Client: The target is a bacterial HIT domain-containing protein: MCLFCDIVEGKIPSTKVFENDKVLAFKDINPATPVHVLIVPKKHFDDILDMASSEEGKEALGDVLDAVPEVVKATGIDEGFRIINNCREFGGQTVKHVHFHILGGVKLSEKMI

The starting antibody Fv is: VH: QVQLQESGPGLVKPSETLSLTCTVSGFSVSDYQLHWVRQAPGKGLEWLGVIVAGVLTEYNTPFTSRLTISVDTSKNQFSLKLSSVTAADTAVYYCARLRNLRLDHWGQGTLVTVSS VL: EIVLTQSPDFQSVTPKEKVTITCRASQSVMGALHWYQQKPDQSPKLLIKHASTLQSGIPSRFSGSGSGTDFTLTINSLEAEDAATYYCQQSLQPPLTFGQGTKLEIK

Here is the predicted structure of the unmutated complex.
Amino acid sequence: MCLFCDIVEGKIPSTKVFENDKVLAFKDINPATPVHVLIVPKKHFDDILDMASSEEGKEALGDVLDAVPEVVKATGIDEGFRIINNCREFGGQTVKHVHFHILGGVKLSEKMI
Amino acid sequence: QVQLQESGPGLVKPSETLSLTCTVSGFSVSDYQLHWVRQAPGKGLEWLGVIVAGVLTEYNTPFTSRLTISVDTSKNQFSLKLSSVTAADTAVYYCARLRNLRLDHWGQGTLVTVSS
Amino acid sequence: EIVLTQSPDFQSVTPKEKVTITCRASQSVMGALHWYQQKPDQSPKLLIKHASTLQSGIPSRFSGSGSGTDFTLTINSLEAEDAATYYCQQSLQPPLTFGQGTKLEIK
């Protein structure tokens, strides 16, 4: 069972920010910043290392990249934002479906943690 | 230089449709969130809605049945239509651009009076 | 809907005095709270963005503070040109909402 696959398929509701046939972007329910969006490829990959292991995964990363400008317009964070990918347990990943955090709507400090 | 300018009829009859256009220069209507805000005489500011070209449109709840916001990228304009107007819709109407969650540039505003 | 309540509604002030205006949100807006100045017959002008960051070109006598639900706009040493109505505005979530306004007049 994958929570984000269920969200992509509409089995679990989400507040969508952007969607096309390859990616879904939706609001995090526990936002860390005024804008906190998750971008996920609709195809399941466990993490970014899984994405990197195939041409299909690399194409999916390109689809995520193409969605970033659309998410930025939809949320109005063109002056700056942070993209974070948490990979595996030590990276703080709690859902085993690759996802990219977009954090913005506030001036972020240089400190990473 | 960023500029926004509202245009349209200053007088609209009750039950008819209020129609306004915002012409922008210094940026493309396809690149930013574009908002409409109004202010009844002597009253505060009321958000009407937003359009993001090719992405989304959202309206304040009281207006969802009467309000249409649209964009014309070839003319670098966006527009507001408010149907079935009453005297309560008399206000100064502003168009505005949003950057990073704040409305950083506003038009001069145009007064629309709803009167028979 | 997030309701913003400003205090006071109106204040008559003497030049060079310190003025404080508050804005309270009905729920946390984090730091997505902005302040606008509107002079008679003019459009609103952005003063303070993201609770505390001064907009370019705004005099340093203006400052903002707060987070979450409680926010303050401060004018240190009021000048005659500061007579205006001031609005807070949240942009955490639609609908975007404004406070009811605080009108400042010069004695």

Where do they meet?

Consultant: Every structure and change in binding here is computed, not measured. H: and L: mark the antibody's heavy and light chains, each numbered sequentially; target residues have no prefix. The heavy chain covers a helix carrying Lys73, Ala74 and Thr75, and its CDR-H3 arginines pair with Asp78 and Glu79 in the following loop. The light chain meets loops at Pro34 and Gly105.

Client: What happens with arginine in place of H:Gln33 and serine in place of H:Leu101?

Consultant: That variant is predicted to bind worse, so the start remains our reference. H:Gln33 hydrogen-bonds to the Ala74 backbone, and H:Leu101 rests against Val35 and Gly105. The variant cannot be placed reliably, and either mutation could be responsible.

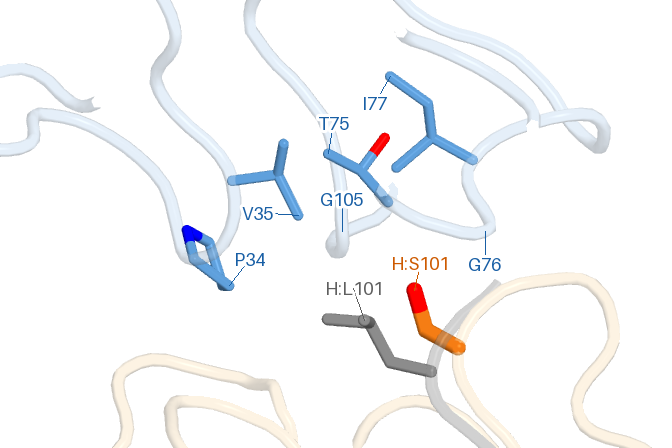
Serine in place of H:Leu101 near Val35 and Gly105, with the old side chain gray, the new one orange and target residues blue. Each close-up shows one of several predicted models, with close polar atoms joined by dashes; a bond that most other predictions lack is treated as absent in the text.

Client: And leucine in place of H:Val55?

Consultant: It is predicted to bind better and becomes the reference. In CDR-H2, valine only grazes Val17, Glu70 and Ala74. Leucine settles against Phe18, Lys73 and Ala74, so its extra reach probably buries more nonpolar surface.

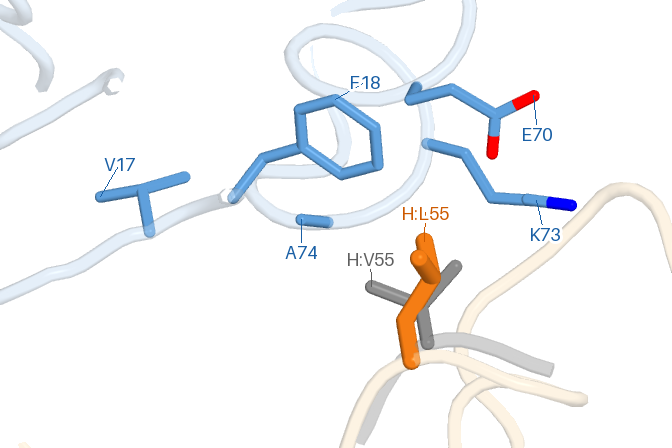
Leucine in place of H:Val55, with Phe18, Lys73 and Ala74.

Client: What about leucine in place of H:Gln33?

Consultant: This one is predicted to bind far better and is carried forward. The CDR-H1 position trades its hydrogen bond to the Ala74 backbone for packing against Thr75, suggesting that a nonpolar side chain suits this end of the helix. H:Leu101 also gains contact with Pro34, although H:Ser30 loses its backbone hydrogen bond to Lys73 and H:Asn100 its packing against Glu79.

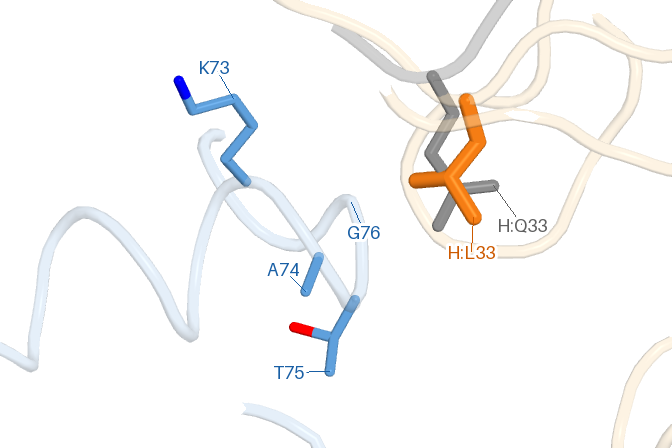
Leucine in place of H:Gln33, beside Ala74 and Thr75.

Client: How does leucine in place of H:Arg99 fare?

Consultant: The variant is predicted to bind far worse. Arginine forms a salt bridge with Asp78 and lies against Glu79. No dependable arrangement emerges for leucine, but losing the positive charge beside this acidic loop is a likely cause.

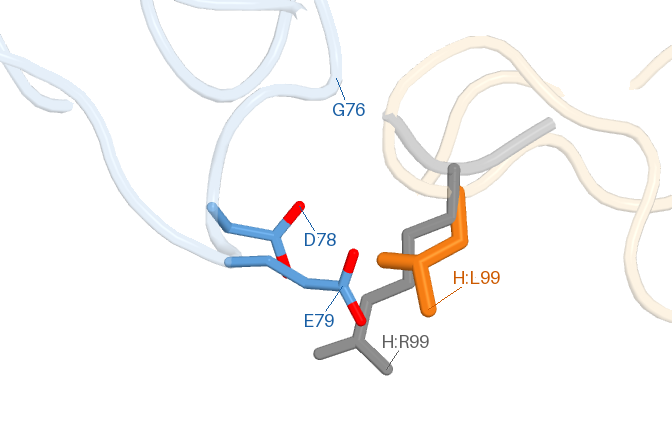
Leucine in place of H:Arg99, near Asp78 and Glu79.

Client: Suppose we have histidine in place of both H:Arg99 and H:Arg102, and tyrosine in place of H:Asn100?

Consultant: That combination is predicted to bind far worse. Histidine is mostly neutral, and the salt bridges disappear: H:His99 hydrogen-bonds to Glu79, while H:His102 makes no lasting contact. Tyrosine spreads over Ile77, Glu79 and Val106 and bonds to the Gly80 and Gly105 backbones, but lacks asparagine's main-chain bond to Gly76. Some packing elsewhere goes too. The new contacts apparently cannot repay these losses.

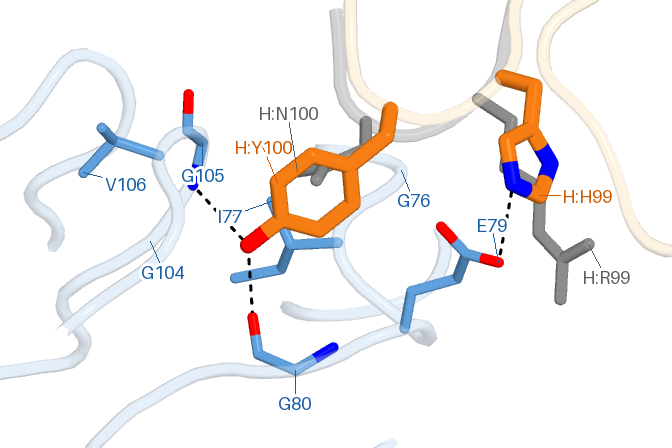
Tyrosine in place of H:Asn100 and histidine in place of H:Arg99, with Gly76, Glu79 and Gly105.

Client: What does leucine in place of L:His50 do?

Consultant: With it, the antibody is predicted to bind much worse. This CDR-L2 histidine hydrogen-bonds to the Gly105 backbone. Leucine's side chain cannot, and it merely brushes Gly105 and Val106, seemingly offering little in return.

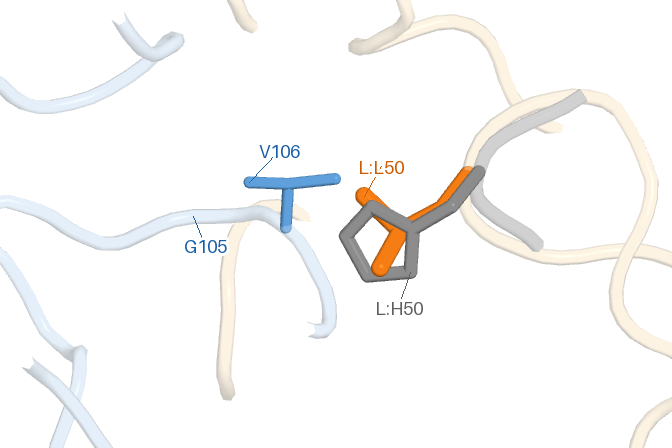
Leucine in place of L:His50, beside Gly105 and Val106.

Client: And glutamine in place of H:Leu33, aspartate in place of L:Gln55 and leucine in place of L:Gln93?

Consultant: It is predicted to bind about as well as the reference, which stays. H:Gln33 exchanges Thr75 packing for the Ala74 backbone bond, and H:Ser30 regains its bond to Lys73. Neither light-chain position holds the target, before or after. The contacts don't explain why losing H:Leu33 is tolerated here.

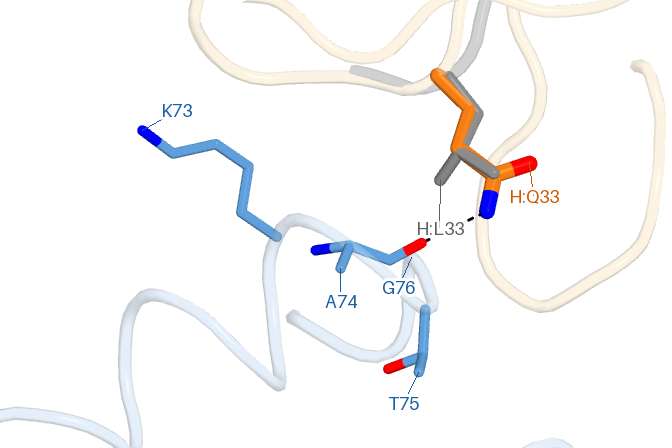
Glutamine in place of H:Leu33, near Ala74 and Thr75.

Client: How about phenylalanine in place of L:Met30?

Consultant: That is predicted to bind far worse. The flexible CDR-L1 methionine lies along Pro31, Ala32, Thr33 and Pro34, whereas phenylalanine just skims the prolines. A rigid ring may be unable to follow this loop.

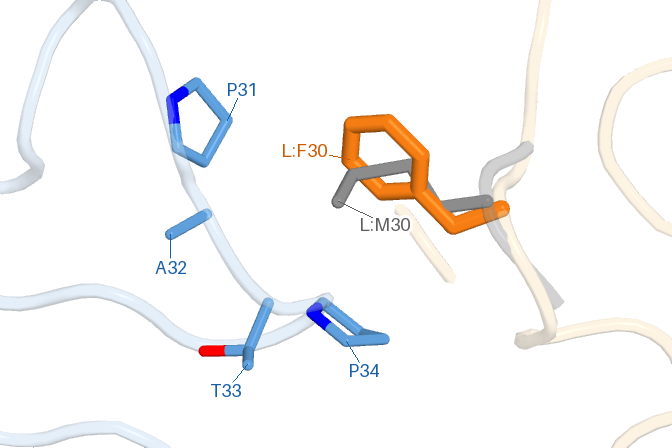
Phenylalanine in place of L:Met30, with Pro31 through Pro34.

Client: What of valine in place of H:Leu55 with tyrosine in place of H:Arg102?

Consultant: This variant is predicted to bind worse. Valine keeps Ala74 but gives up Phe18 and Lys73, and tyrosine replaces the Glu79 salt bridge with a hydrogen bond. Both plausibly contribute.

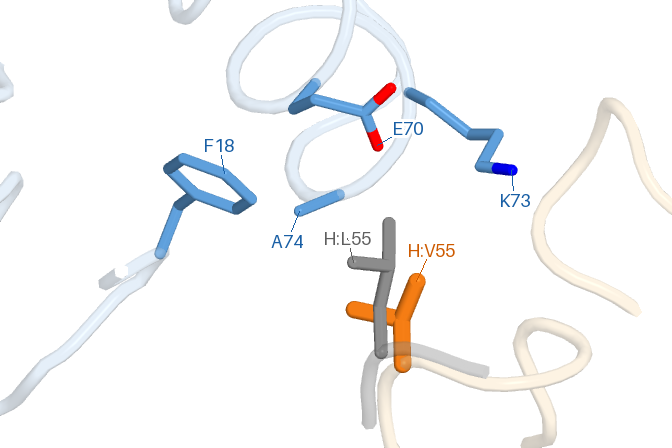
Valine in place of H:Leu55, near Phe18, Lys73 and Ala74.

Client: And proline in place of H:Ala53?

Consultant: The proline variant is predicted to bind worse. Neither residue steadily touches the target, but H:Leu33 loses its Thr75 contact. Proline restricts the backbone, so it may act indirectly by reshaping CDR-H2.

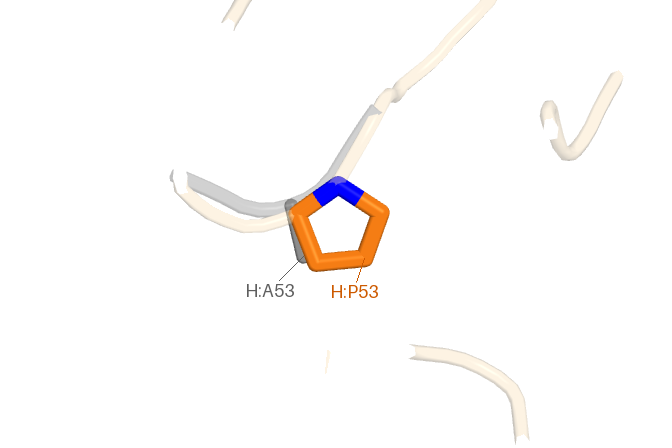
Proline in place of H:Ala53, with no target residue near enough to show.

Client: What happens with phenylalanine in place of H:Leu56, tyrosine in place of H:Leu98 and glutamate in place of L:Gly31?

Consultant: The result is predicted to bind better, and all three enter the reference. Phenylalanine rests on Ala74, which leucine hardly reaches. From positions previously out of steady contact, tyrosine grazes Thr75 and glutamate lies against Val106. The H:Ser30 and H:Ala53 backbones gain hydrogen bonds to Lys73, as does H:Asn100 to Glu79. The fit seems closer, though no single mutation can take the credit.

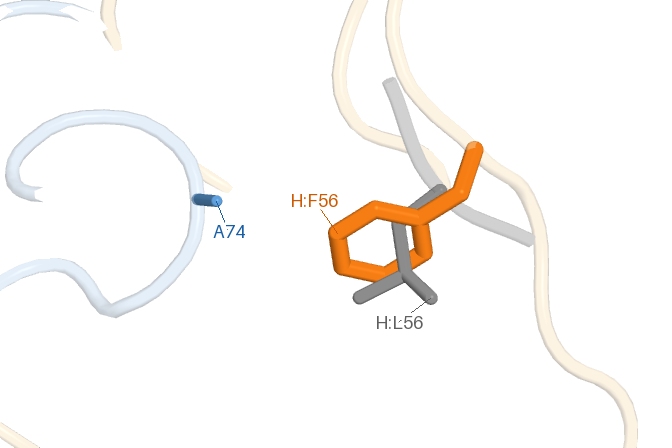
Phenylalanine in place of H:Leu56, beside Ala74.

Client: What about histidine in place of H:Arg99 alone?

Consultant: It is predicted to bind far worse. Arginine bridges to Asp78 and leans on Glu79, while the histidine variant has no trustworthy placement. As with leucine here, arginine's charge and reach are probably missed.

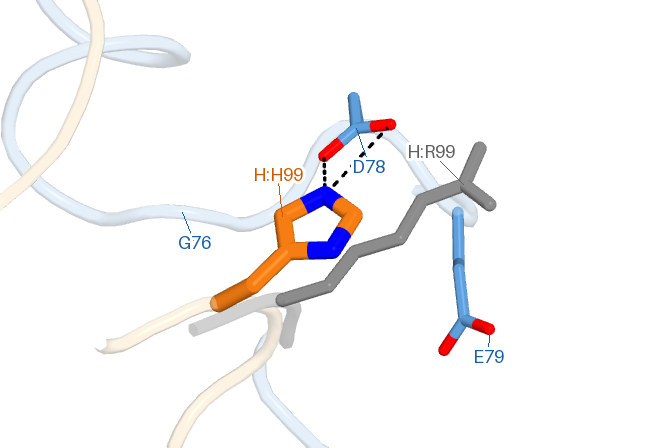
Histidine in place of H:Arg99, near Asp78 and Glu79.

Client: And glutamine in place of H:Leu33, tyrosine in place of H:Arg102 and glycine in place of L:Glu31?

Consultant: Together they give a variant predicted to bind worse. H:Leu33, now packed against Ala74, gives way to a hydrogen bond with that residue's backbone. The Glu79 salt bridge dwindles to a glancing touch, and glycine loses Val106. H:Asn100 gains packing against Glu79, apparently too little to compensate.

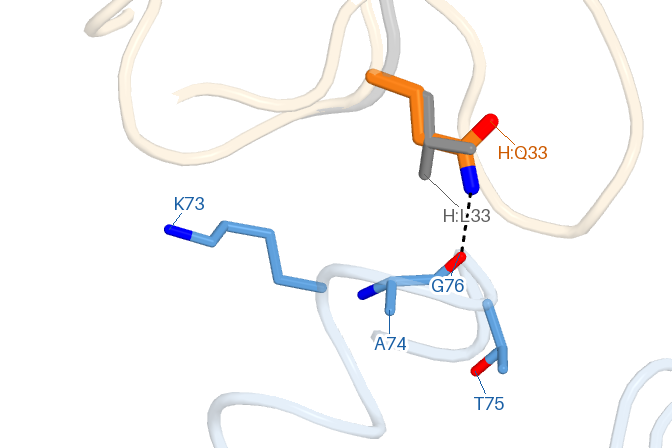
Glutamine in place of H:Leu33, with Lys73 through Gly76.

Client: How about methionine in place of H:Leu55 and aspartate in place of L:Gln55?

Consultant: This variant is predicted to bind better, making it the reference. Methionine keeps Lys73 and Ala74 and exchanges Phe18 for Glu70, perhaps following the helix more easily. Neither residue at L:55 steadily contacts the target, but an indirect contribution remains possible.

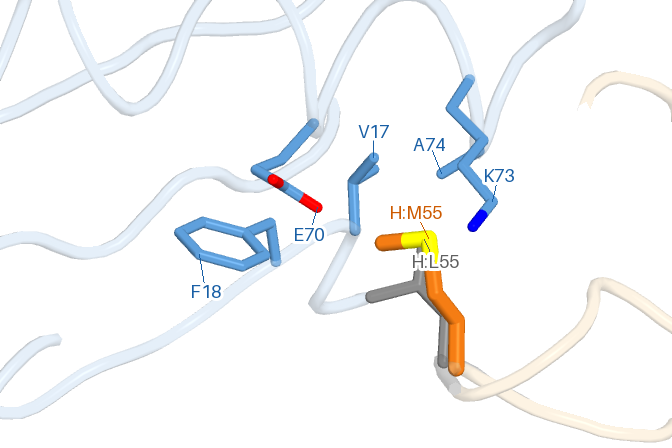
Methionine in place of H:Leu55, with Phe18, Glu70, Lys73 and Ala74.

Client: What of asparagine in place of H:Tyr32, phenylalanine in place of H:Met55 and tryptophan in place of H:Asn100?

Consultant: That antibody is predicted to bind far worse. In the reference, H:Tyr32 brushes Asp78, H:Met55 lines the helix and H:Asn100 hydrogen-bonds to Gly76 and Glu79. The bulky rings might crowd the interface, but the variant's placement is too uncertain to tell.

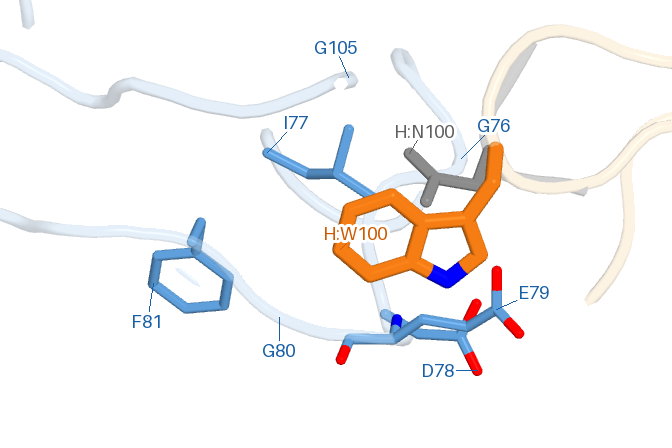
Tryptophan in place of H:Asn100, overlaid on the reference's pose near Gly76 and Glu79.

Client: And tyrosine in place of H:Arg102 by itself?

Consultant: It is predicted to bind worse. Tyrosine hydrogen-bonds to Glu79 where arginine makes a salt bridge, which suggests that this carboxylate prefers a charged partner.

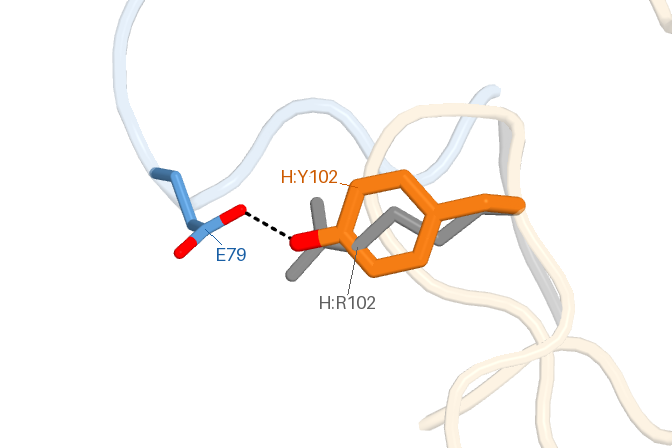
Tyrosine in place of H:Arg102, beside Glu79.

Client: What about leucine in place of H:Met55, aspartate in place of L:Glu31 and valine in place of L:Leu92?

Consultant: That variant is predicted to bind worse. Leucine swaps Glu70 for Phe18, and either acid at L:31 only skims Pro34 and Val106. In CDR-L3, the shorter valine largely loses leucine's hold on Pro34. That may matter, but the effects cannot be separated.

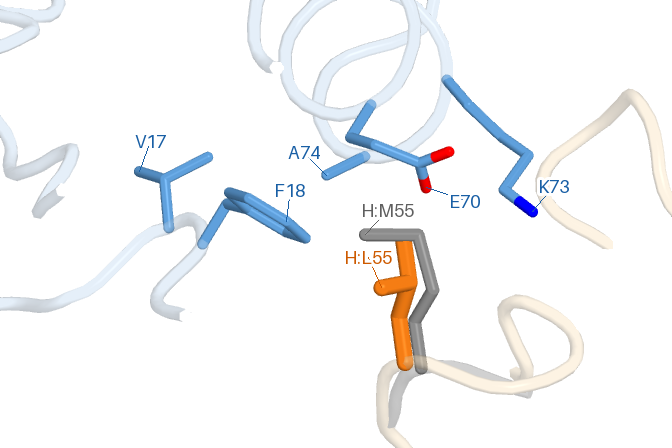
Leucine in place of H:Met55, near Phe18, Glu70, Lys73 and Ala74.

Client: Which design ranks highest overall?

Consultant: The one carrying H:Leu33, H:Met55, H:Phe56, H:Tyr98, L:Glu31 and L:Asp55. It is predicted to bind far better than the start, with a confidently modelled interface: VH: QVQLQESGPGLVKPSETLSLTCTVSGFSVSDYLLHWVRQAPGKGLEWLGVIVAGMFTEYNTPFTSRLTISVDTSKNQFSLKLSSVTAADTAVYYCARYRNLRLDHWGQGTLVTVSS VL: EIVLTQSPDFQSVTPKEKVTITCRASQSVMEALHWYQQKPDQSPKLLIKHASTLDSGIPSRFSGSGSGTDFTLTINSLEAEDAATYYCQQSLQPPLTFGQGTKLEIK

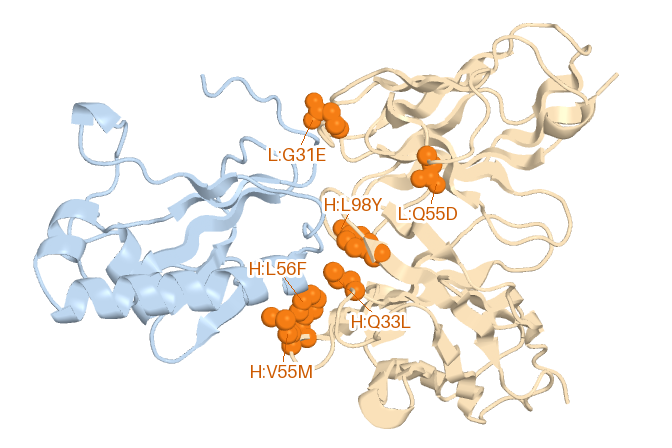
The whole final complex, with the target pale blue, the antibody pale orange and side chains that differ from the start as orange spheres.

Client: So what does this target want from a binder?

Consultant: Against the helix, the predictions favor nonpolar side chains: leucine at H:33, and methionine or leucine over valine at H:55. H:Phe56 fits that pattern, though it is supported only alongside H:Tyr98 and L:Glu31. At the acidic loop they favor H:Arg99 and H:Arg102 for Asp78 and Glu79, with H:Asn100 bonding to Gly76. Around Pro34 and Gly105 they favor flexible L:Met30 and hydrogen-bonding L:His50, and less certainly the leucines at H:101 and L:92.

They argue against removing either arginine's charge, and against phenylalanine at L:30, leucine at L:50 or proline at H:53. Large rings at H:100 also look risky, though they appear only in combination with other mutations.